Reshaping a minibinder for 7,8-dihydroneopterin aldolase

The target is 7,8-dihydroneopterin aldolase from a Bacteroidales bacterium: MKILQSCIQLNEMVFFAYHGVASQETKVGNLFTINLTIETALEPAAKSDLVKDTINYATLYQVIKKEMDIPSKLLENVCYRVAKRILKEFPQIERLTISLAKQNPPMGADILSAAVELIVSQ

The starting binder has 69 residues: GERFRLTERELRLLRRAIRANGGNRSARLIMRAISNDPELQEELARLRDEDPEAHERFKEALVEAYRRQ

Co-folded model of the target and the binder:
């Protein structure tokens, strides 16, 4: 058996945060969701069953939480900061996909969410 | 586990937002109602300044409600 691809996913992470440009966004806050996919070699951990041989998803979550606590005007900037910190801390990551969605965006359109997604590599 | 307690001020905010949504208690629609109501925005901002601990509990309650539905 040969593992051809492997990834870690953190799905539907929910945050209350103050990203945005409108005054009510920065004053009142909003709900946001993040989906993260980390492409990395997982065969060592799959064979060894040792926590040290994988990337701890609790650590990934804490990086994201820290960046979400720092307000930005643009969702692009938040995604960029999160991706940059994760790639720096975990050089073994081959590819990172992060999606950040703002719920009920104040844009005059009747939409459920607006999202930015980045796909990045080392 | 221990449940968060909401003050009467937080409960008034929630009830007004829920009424504005026709009784819908979803966290997404509660936040939409607050975003469309300048008085609710002011009240939530005042809560943040005057009682930061209660404001944190309010945020945690919304996040928890969102995770459940």

The site on the target spans strand residues V14, F15, F16, N30, L31, T33 and Q103, helical residues Q24, K27 and V28, and loop residues Y18, G29, N104 and L112. The binder faces it with helices 2, 3 and 4.

All structures and outcomes here are computed predictions, and none has been measured. Each mutant is built on and compared with the current lead, meaning the best design so far.

Does Q41T in the binder compromise binding? Prediction: no, binding is about the same. On helix 3, glutamine and the shorter threonine both rest against target V28, so that contact does not seem to need the longer side chain. The starting design remains the current lead.

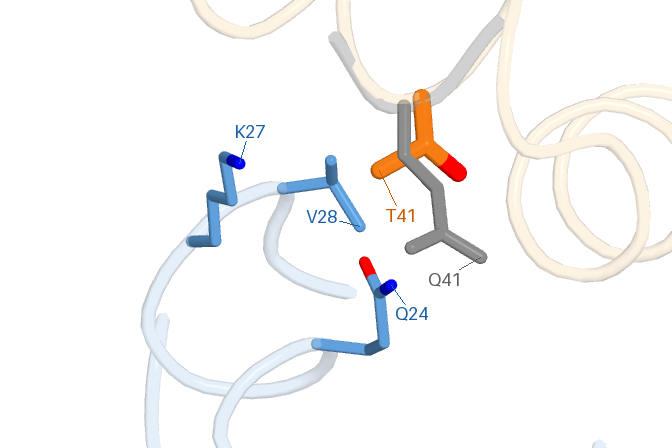
Q41T beside target Q24, K27 and V28, with the old side chain in gray, the new one in orange and target residues in blue. These views use one predicted model apiece and draw its polar contacts as dashes; only those that persist from model to model count as bonds in the text.

Is the A27V, E42A, Y66V mutant affinity-enhancing, affinity-reducing or neutral? Prediction: affinity-reducing. In the current lead, binder A27 grazes target L31, E42 forms a salt bridge with target K27, and Y66 lies across target V14, L31, T33 and Q103. The mutant cannot be placed reliably and is dropped. Alanine cannot make a salt bridge and valine covers less surface than a ring, but no single replacement can be blamed.

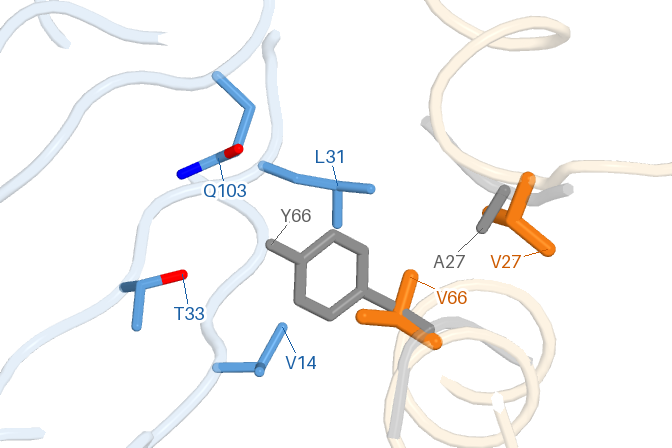
Y66V and A27V with target V14, L31, T33 and Q103.

In what direction, if any, does K59Y move binding? Prediction: downward. The lysine on helix 4 leans against target F16. Tyrosine might look like a natural partner for that ring, yet the mutant has no dependable bound structure, so its contacts are unknown. K59 stays.

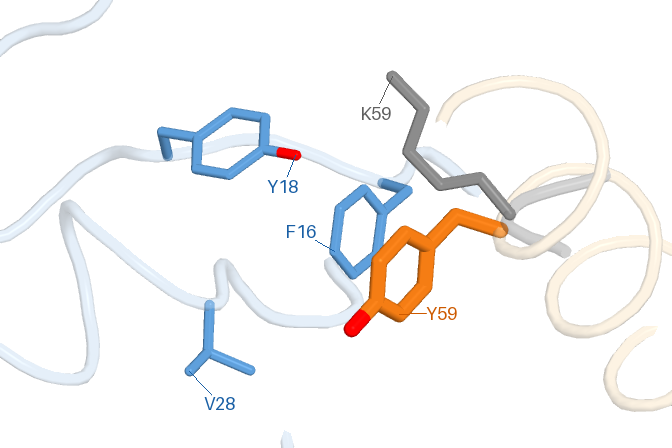
K59Y with target F16, Y18 and V28.

What is the net effect of K59M on binding? Prediction: a net loss. Methionine offers target F16 a flexible chain like lysine's without the charge, and again the binder's placement is uncertain. Together with the tyrosine result, this suggests that a large, mostly hydrophobic side chain suits position 59 poorly. The current lead is unchanged.

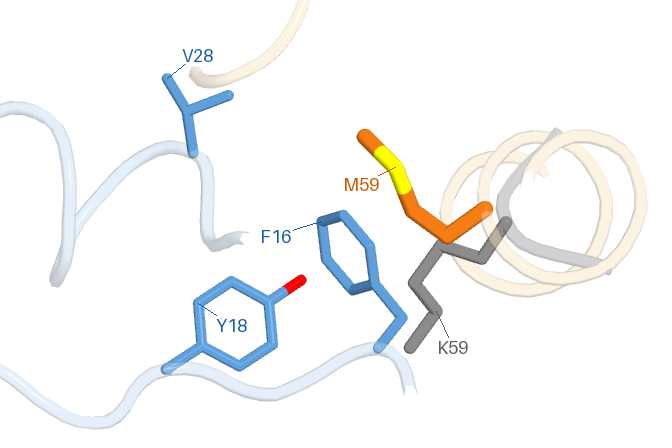
K59M with target F16, Y18 and V28.

Is S35Q a help, a hindrance or neither for binding? Prediction: a help. The serine on helix 2 only brushes target Q24, whereas glutamine hydrogen bonds to target N30 and the backbone of G29. Its extra length probably brings the amide to polar partners that serine cannot reach. S35Q is carried forward.

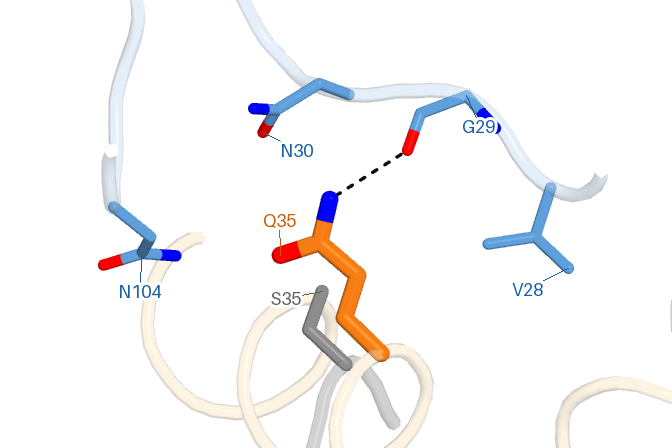
S35Q with target V28, G29, N30 and N104.

Does R48D compromise binding? Prediction: yes, it does. The arginine on helix 3 lies against target Y18, while the short, acidic aspartate finds no lasting partner. The same helix also loses its hold on target K27, both the salt bridge from E42 and the packing from A45. Binder K59 gains a hydrogen bond to target Y18 and V63 meets target F16, apparently without making up the difference. R48 stays.

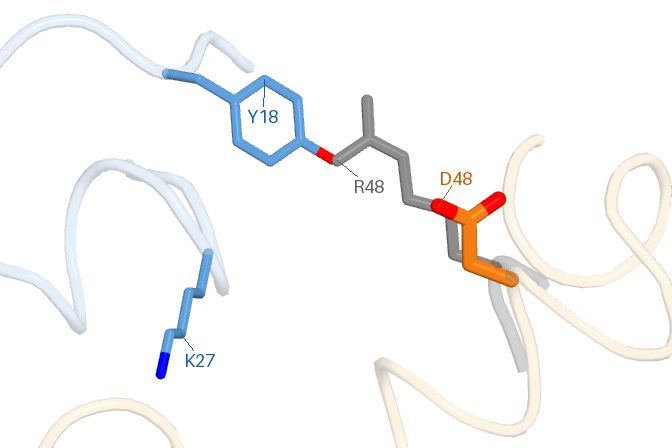
R48D with target Y18 and K27.

Does M31F enhance affinity, reduce it or leave it alone? Prediction: it reduces affinity. The methionine on helix 2 fits against target F16 and L31. Phenylalanine keeps F16 but trades L31 for target V28 and N30. Meanwhile binder R28 loses its backbone hydrogen bond to target N104, Q35 loses its bond to target G29, and Y66 leaves target T33. The rigid ring may nudge the binder out of position, and M31 is retained.

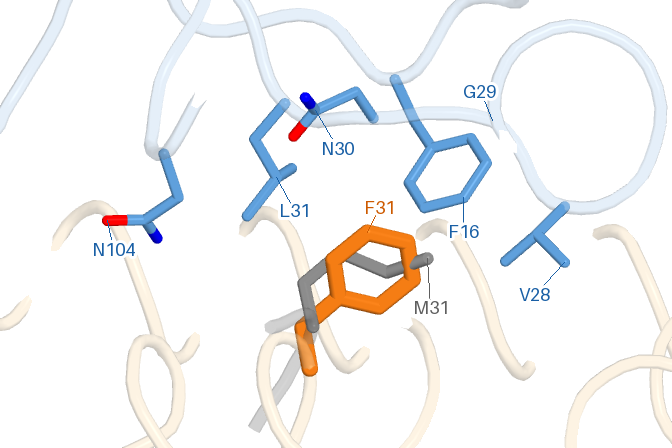
M31F with target F16, V28, G29, N30, L31 and N104.

Which way, if any, do R32S, V63A and R67Y together move binding? Prediction: sharply downward. In the current lead, R32 on helix 2 touches target N104, while V63 and R67 on helix 4 meet target V14. No trustworthy complex emerges for the mutant, which is set aside. Shortening positions 32 and 63 plausibly removes useful packing, though that cannot be separated from the effect of the new tyrosine.

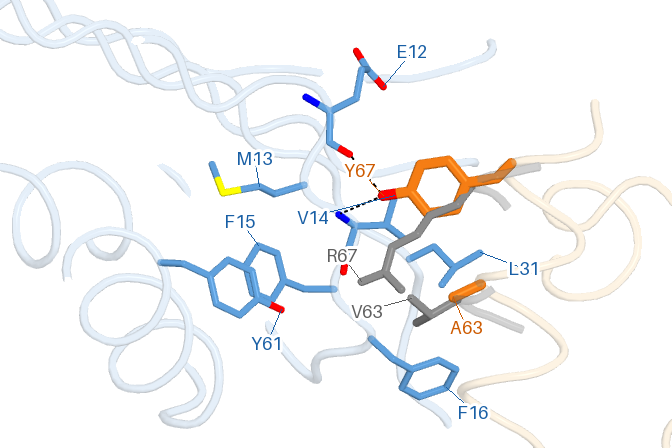
R67Y and V63A with target residues including V14, F15, F16 and L31.

What net effect does G1Q have on binding? Prediction: essentially none. The binder's first residue sits in a loop and makes no sustained contact with the target as either glycine or glutamine. The replacement is not kept.

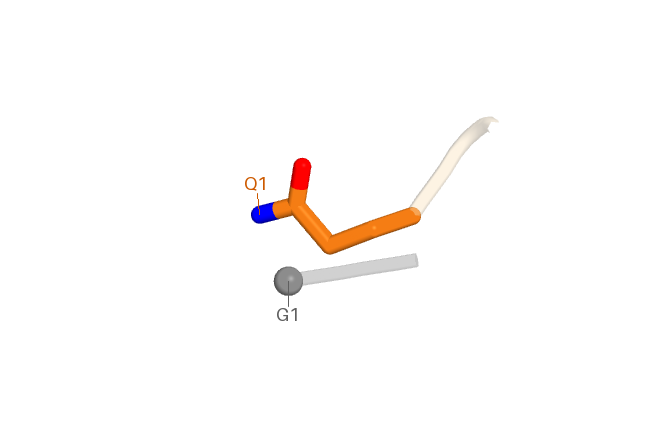
G1Q, with the old binder laid onto the new pose and no target residue near enough to draw.

What is the verdict on Q35K for binding: help, hindrance or neither? Prediction: a major hindrance. Lysine keeps the hydrogen bond to target N30 but gives up the one to the G29 backbone. It instead touches target Q24 and N104 and bonds to the backbones of Q103 and N104. At the same time, binder R28 loses a hydrogen bond to target N104, and both R28 and R32 stop packing there. Another positive charge may be displacing these arginines, so the new contacts come at a cost. Q35 stays.

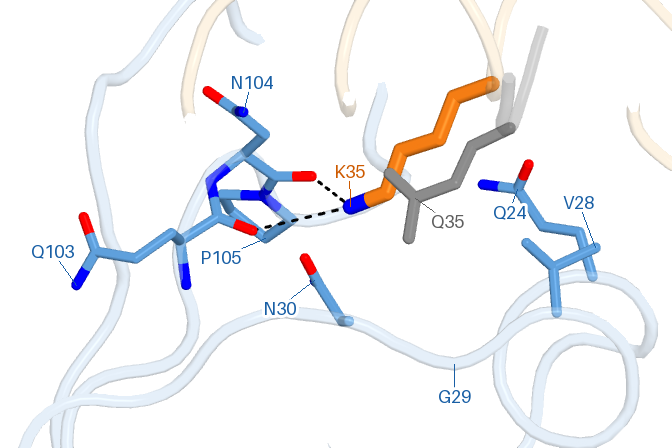
Q35K with target residues including Q24, G29, N30, Q103 and N104.

Does combining R28S, E42Y and H55Y compromise binding? Prediction: yes, severely. In the current lead, R28 lies along target Q103, N104 and L112 and hydrogen bonds to N104. Binder E42 pairs with target K27, and H55 just reaches target Y18. The mutant has no reliable bound arrangement and is discarded. Losing the arginine's reach and the glutamate's charge is a likely cause, but neither is tested alone.

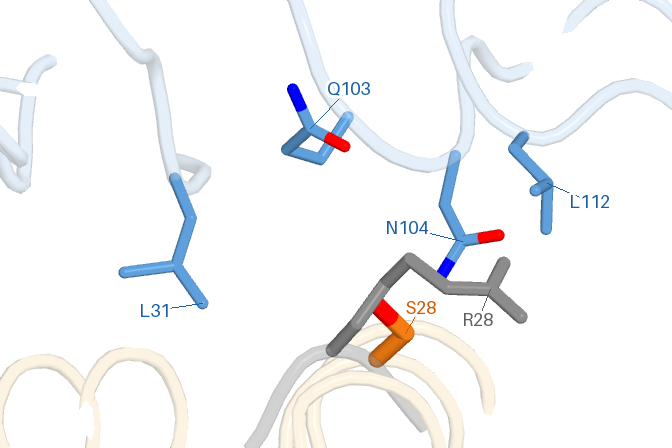
R28S with target L31, Q103, N104 and L112.

Is L44F affinity-enhancing, affinity-reducing or neutral? Prediction: affinity-enhancing. The leucine on helix 3 contacts target V28, and phenylalanine holds that contact while extending to target F16. The larger ring seems to fill hydrophobic space between them, without the losses elsewhere that accompany M31F. L44F joins the current lead.

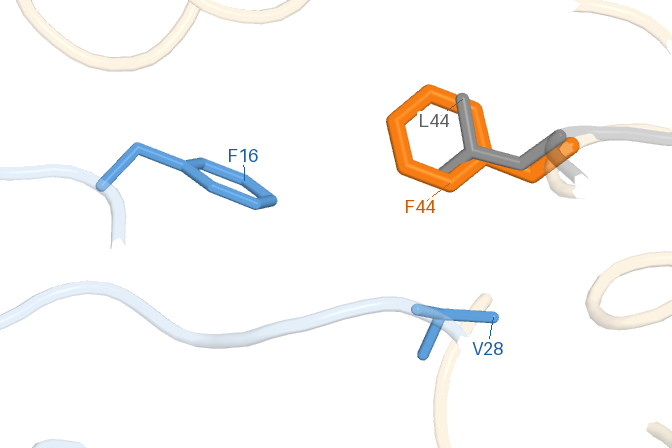
L44F with target F16 and V28.

In what direction, if any, do D49E, K59T and Y66F move binding? Prediction: upward. Position 49 has no stable target contact either way. T59 keeps the contact with target F16 using a small polar side chain. F66 still covers target V14, L31 and Q103, though it gives up tyrosine's contact with T33 and hydrogen bond to Q103. Elsewhere, binder R48 and H55 gain hydrogen bonds to target Y18, and V63 reaches target F15. Helix 4 may be settling more snugly, but the credit belongs to the set, and all three are kept.

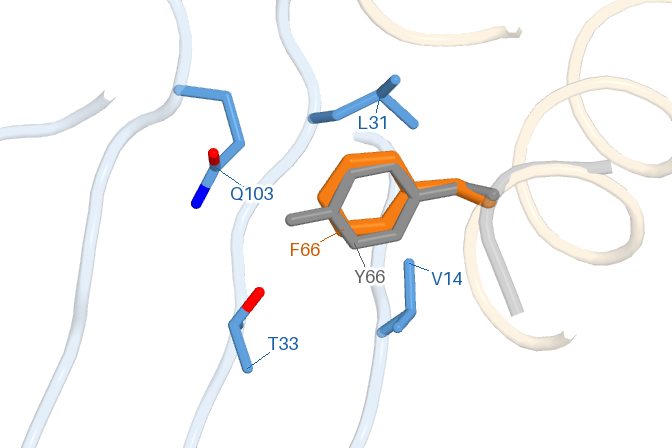
Y66F with target V14, L31, T33 and Q103.

What is the net effect on binding of L11Q with L29A? Prediction: a net gain. Neither position 11 on helix 1 nor position 29 on helix 2 engages the target steadily, before or after. Binder R28 switches a hydrogen bond from target N104 to Q103, but the contacts do not clearly explain the gain. Both replacements are carried forward.

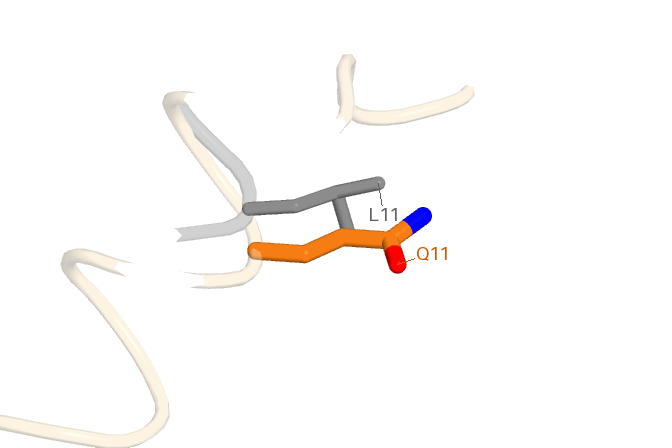
L11Q, with no target residue near enough to draw.

Does E60A help binding, hinder it or do neither? Prediction: neither, really. Although position 60 is on helix 4 next to an interface residue, neither glutamate nor alanine holds a contact with the target. The current lead keeps E60.

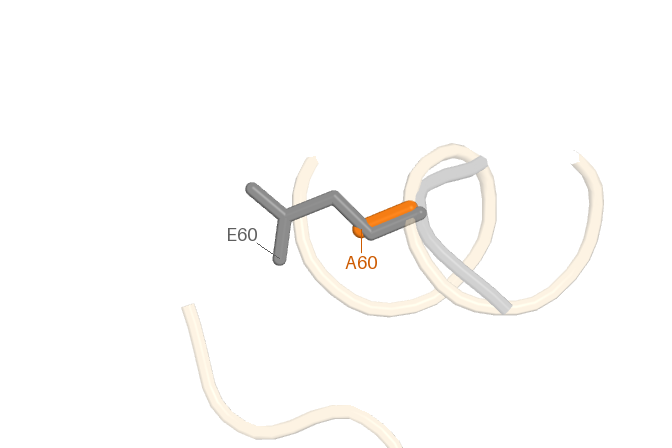
E60A, with no target residue close enough to show.

Does R32K compromise binding? Prediction: no, binding is intact. By now the arginine only skims target N104. Lysine sits against it more fully and preserves the positive charge, but brings no clear advantage, so R32 stays.

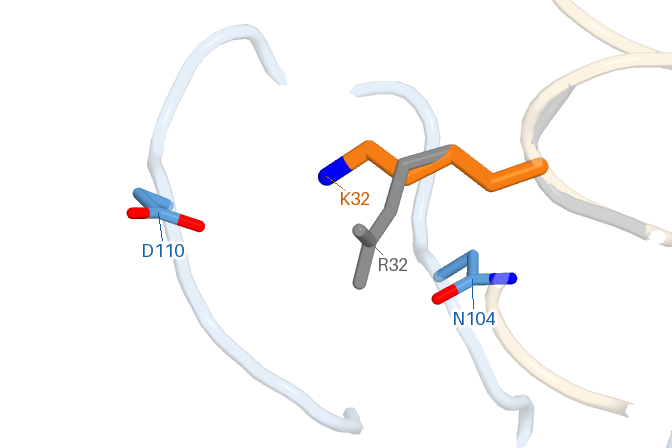
R32K with target N104 and D110.

Does the E39A, H55V, T59E mutant count as affinity-enhancing, affinity-reducing or neutral? Prediction: neutral. Position 39 stays out of the interface. Valine at 55 loses histidine's hydrogen bond to target Y18, while glutamate at 59 keeps target F16 and both touches and bonds to Y18. Binder F44 also reaches Y18, and R48 bonds to the backbones of target T26 and K27. One polar partner for Y18 may simply stand in for another. The current lead is unchanged.

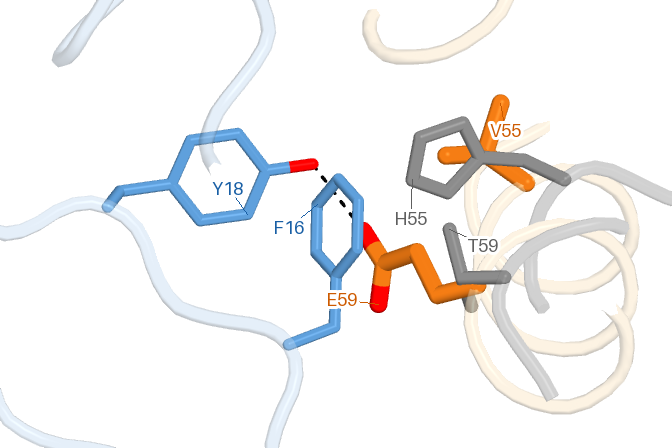
T59E and H55V with target F16 and Y18.

Which way, if any, does binding move with Q41E and F66L? Prediction: downward. Glutamate at 41 adds target Q24 and K27 to the existing V28 contact. Leucine at 66 keeps target V14 and L31 but no longer reaches Q103, and binder L62 picks up target L31. Since the mutant containing Y66V also fares worse, the missing ring is a reasonable suspect, although Q41E could contribute. Neither replacement is kept.

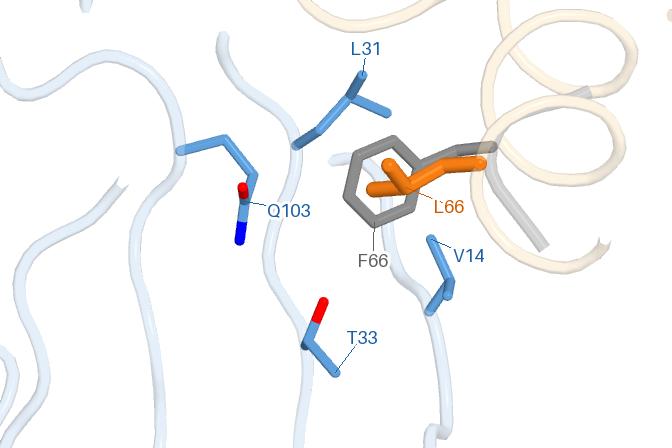
F66L with target V14, L31, T33 and Q103.

What net effect do E8P, E10A and N24S have on binding? Prediction: a net gain. Binder positions 8 and 10 lie in helix 1 and position 24 in a loop, and none has a persistent target contact in either form. The contacts do not explain this result, though an effect on the binder's own fold is possible. All three are kept.

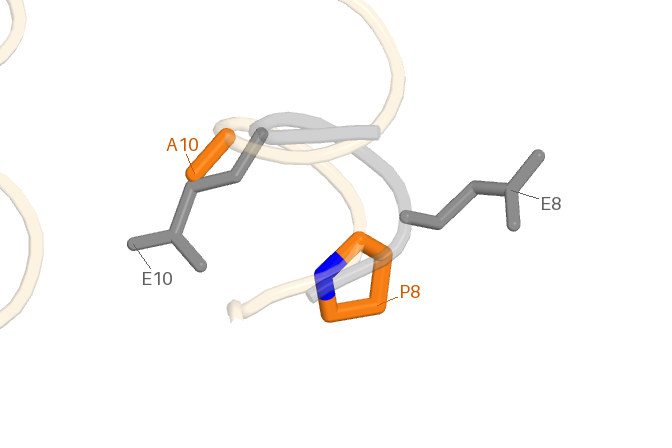
E8P and E10A, with no target residue near enough to draw.

That mutant is the best design overall, carrying E8P, E10A, L11Q, N24S, L29A, S35Q, L44F, D49E, K59T and Y66F. It is predicted to be far better than the starting binder, and its interface is modelled with confidence.

Its sequence is: GERFRLTPRAQRLLRRAIRANGGSRSARAIMRAIQNDPELQEEFARLREEDPEAHERFTEALVEAFRRQ

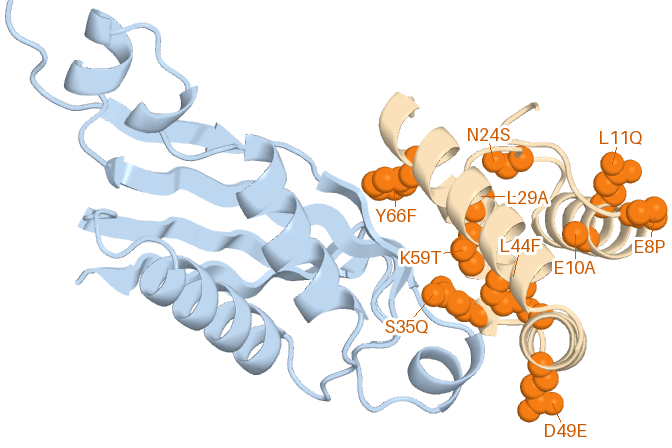
The whole final complex, with the target in pale blue, the binder in pale orange and side chains that differ from the start as orange spheres.

For this target, the predictions favor well-fitted hydrophobic cover over V14, F16, V28 and L31. On the binder, that means phenylalanine at 44 and flexible methionine at 31 against target F16 and V28. It probably also means valine at 63 over target V14, F15 and F16, and an aromatic ring at 66 over target V14, L31 and Q103, although those two positions change only in combined mutants.

Around that patch, the predictions favor polar side chains with reach. The clearest cases are glutamine at 35 for target G29 and N30, and arginine at 48 for target Y18. Combined mutants also point to arginine at 28 for target Q103, N104 and L112, glutamate at 42 for target K27, and a hydrogen bond to target Y18 from position 55 or 59. Replacements away from the interface can help too, for reasons the contacts leave open.

The predictions argue against phenylalanine at binder position 31, lysine at 35, aspartate at 48, and tyrosine or methionine at 59, where lysine, threonine and glutamate appear to be tolerated. Above all, they disfavor new contacts that come at the expense of the binder's hold on target K27, G29 and N104.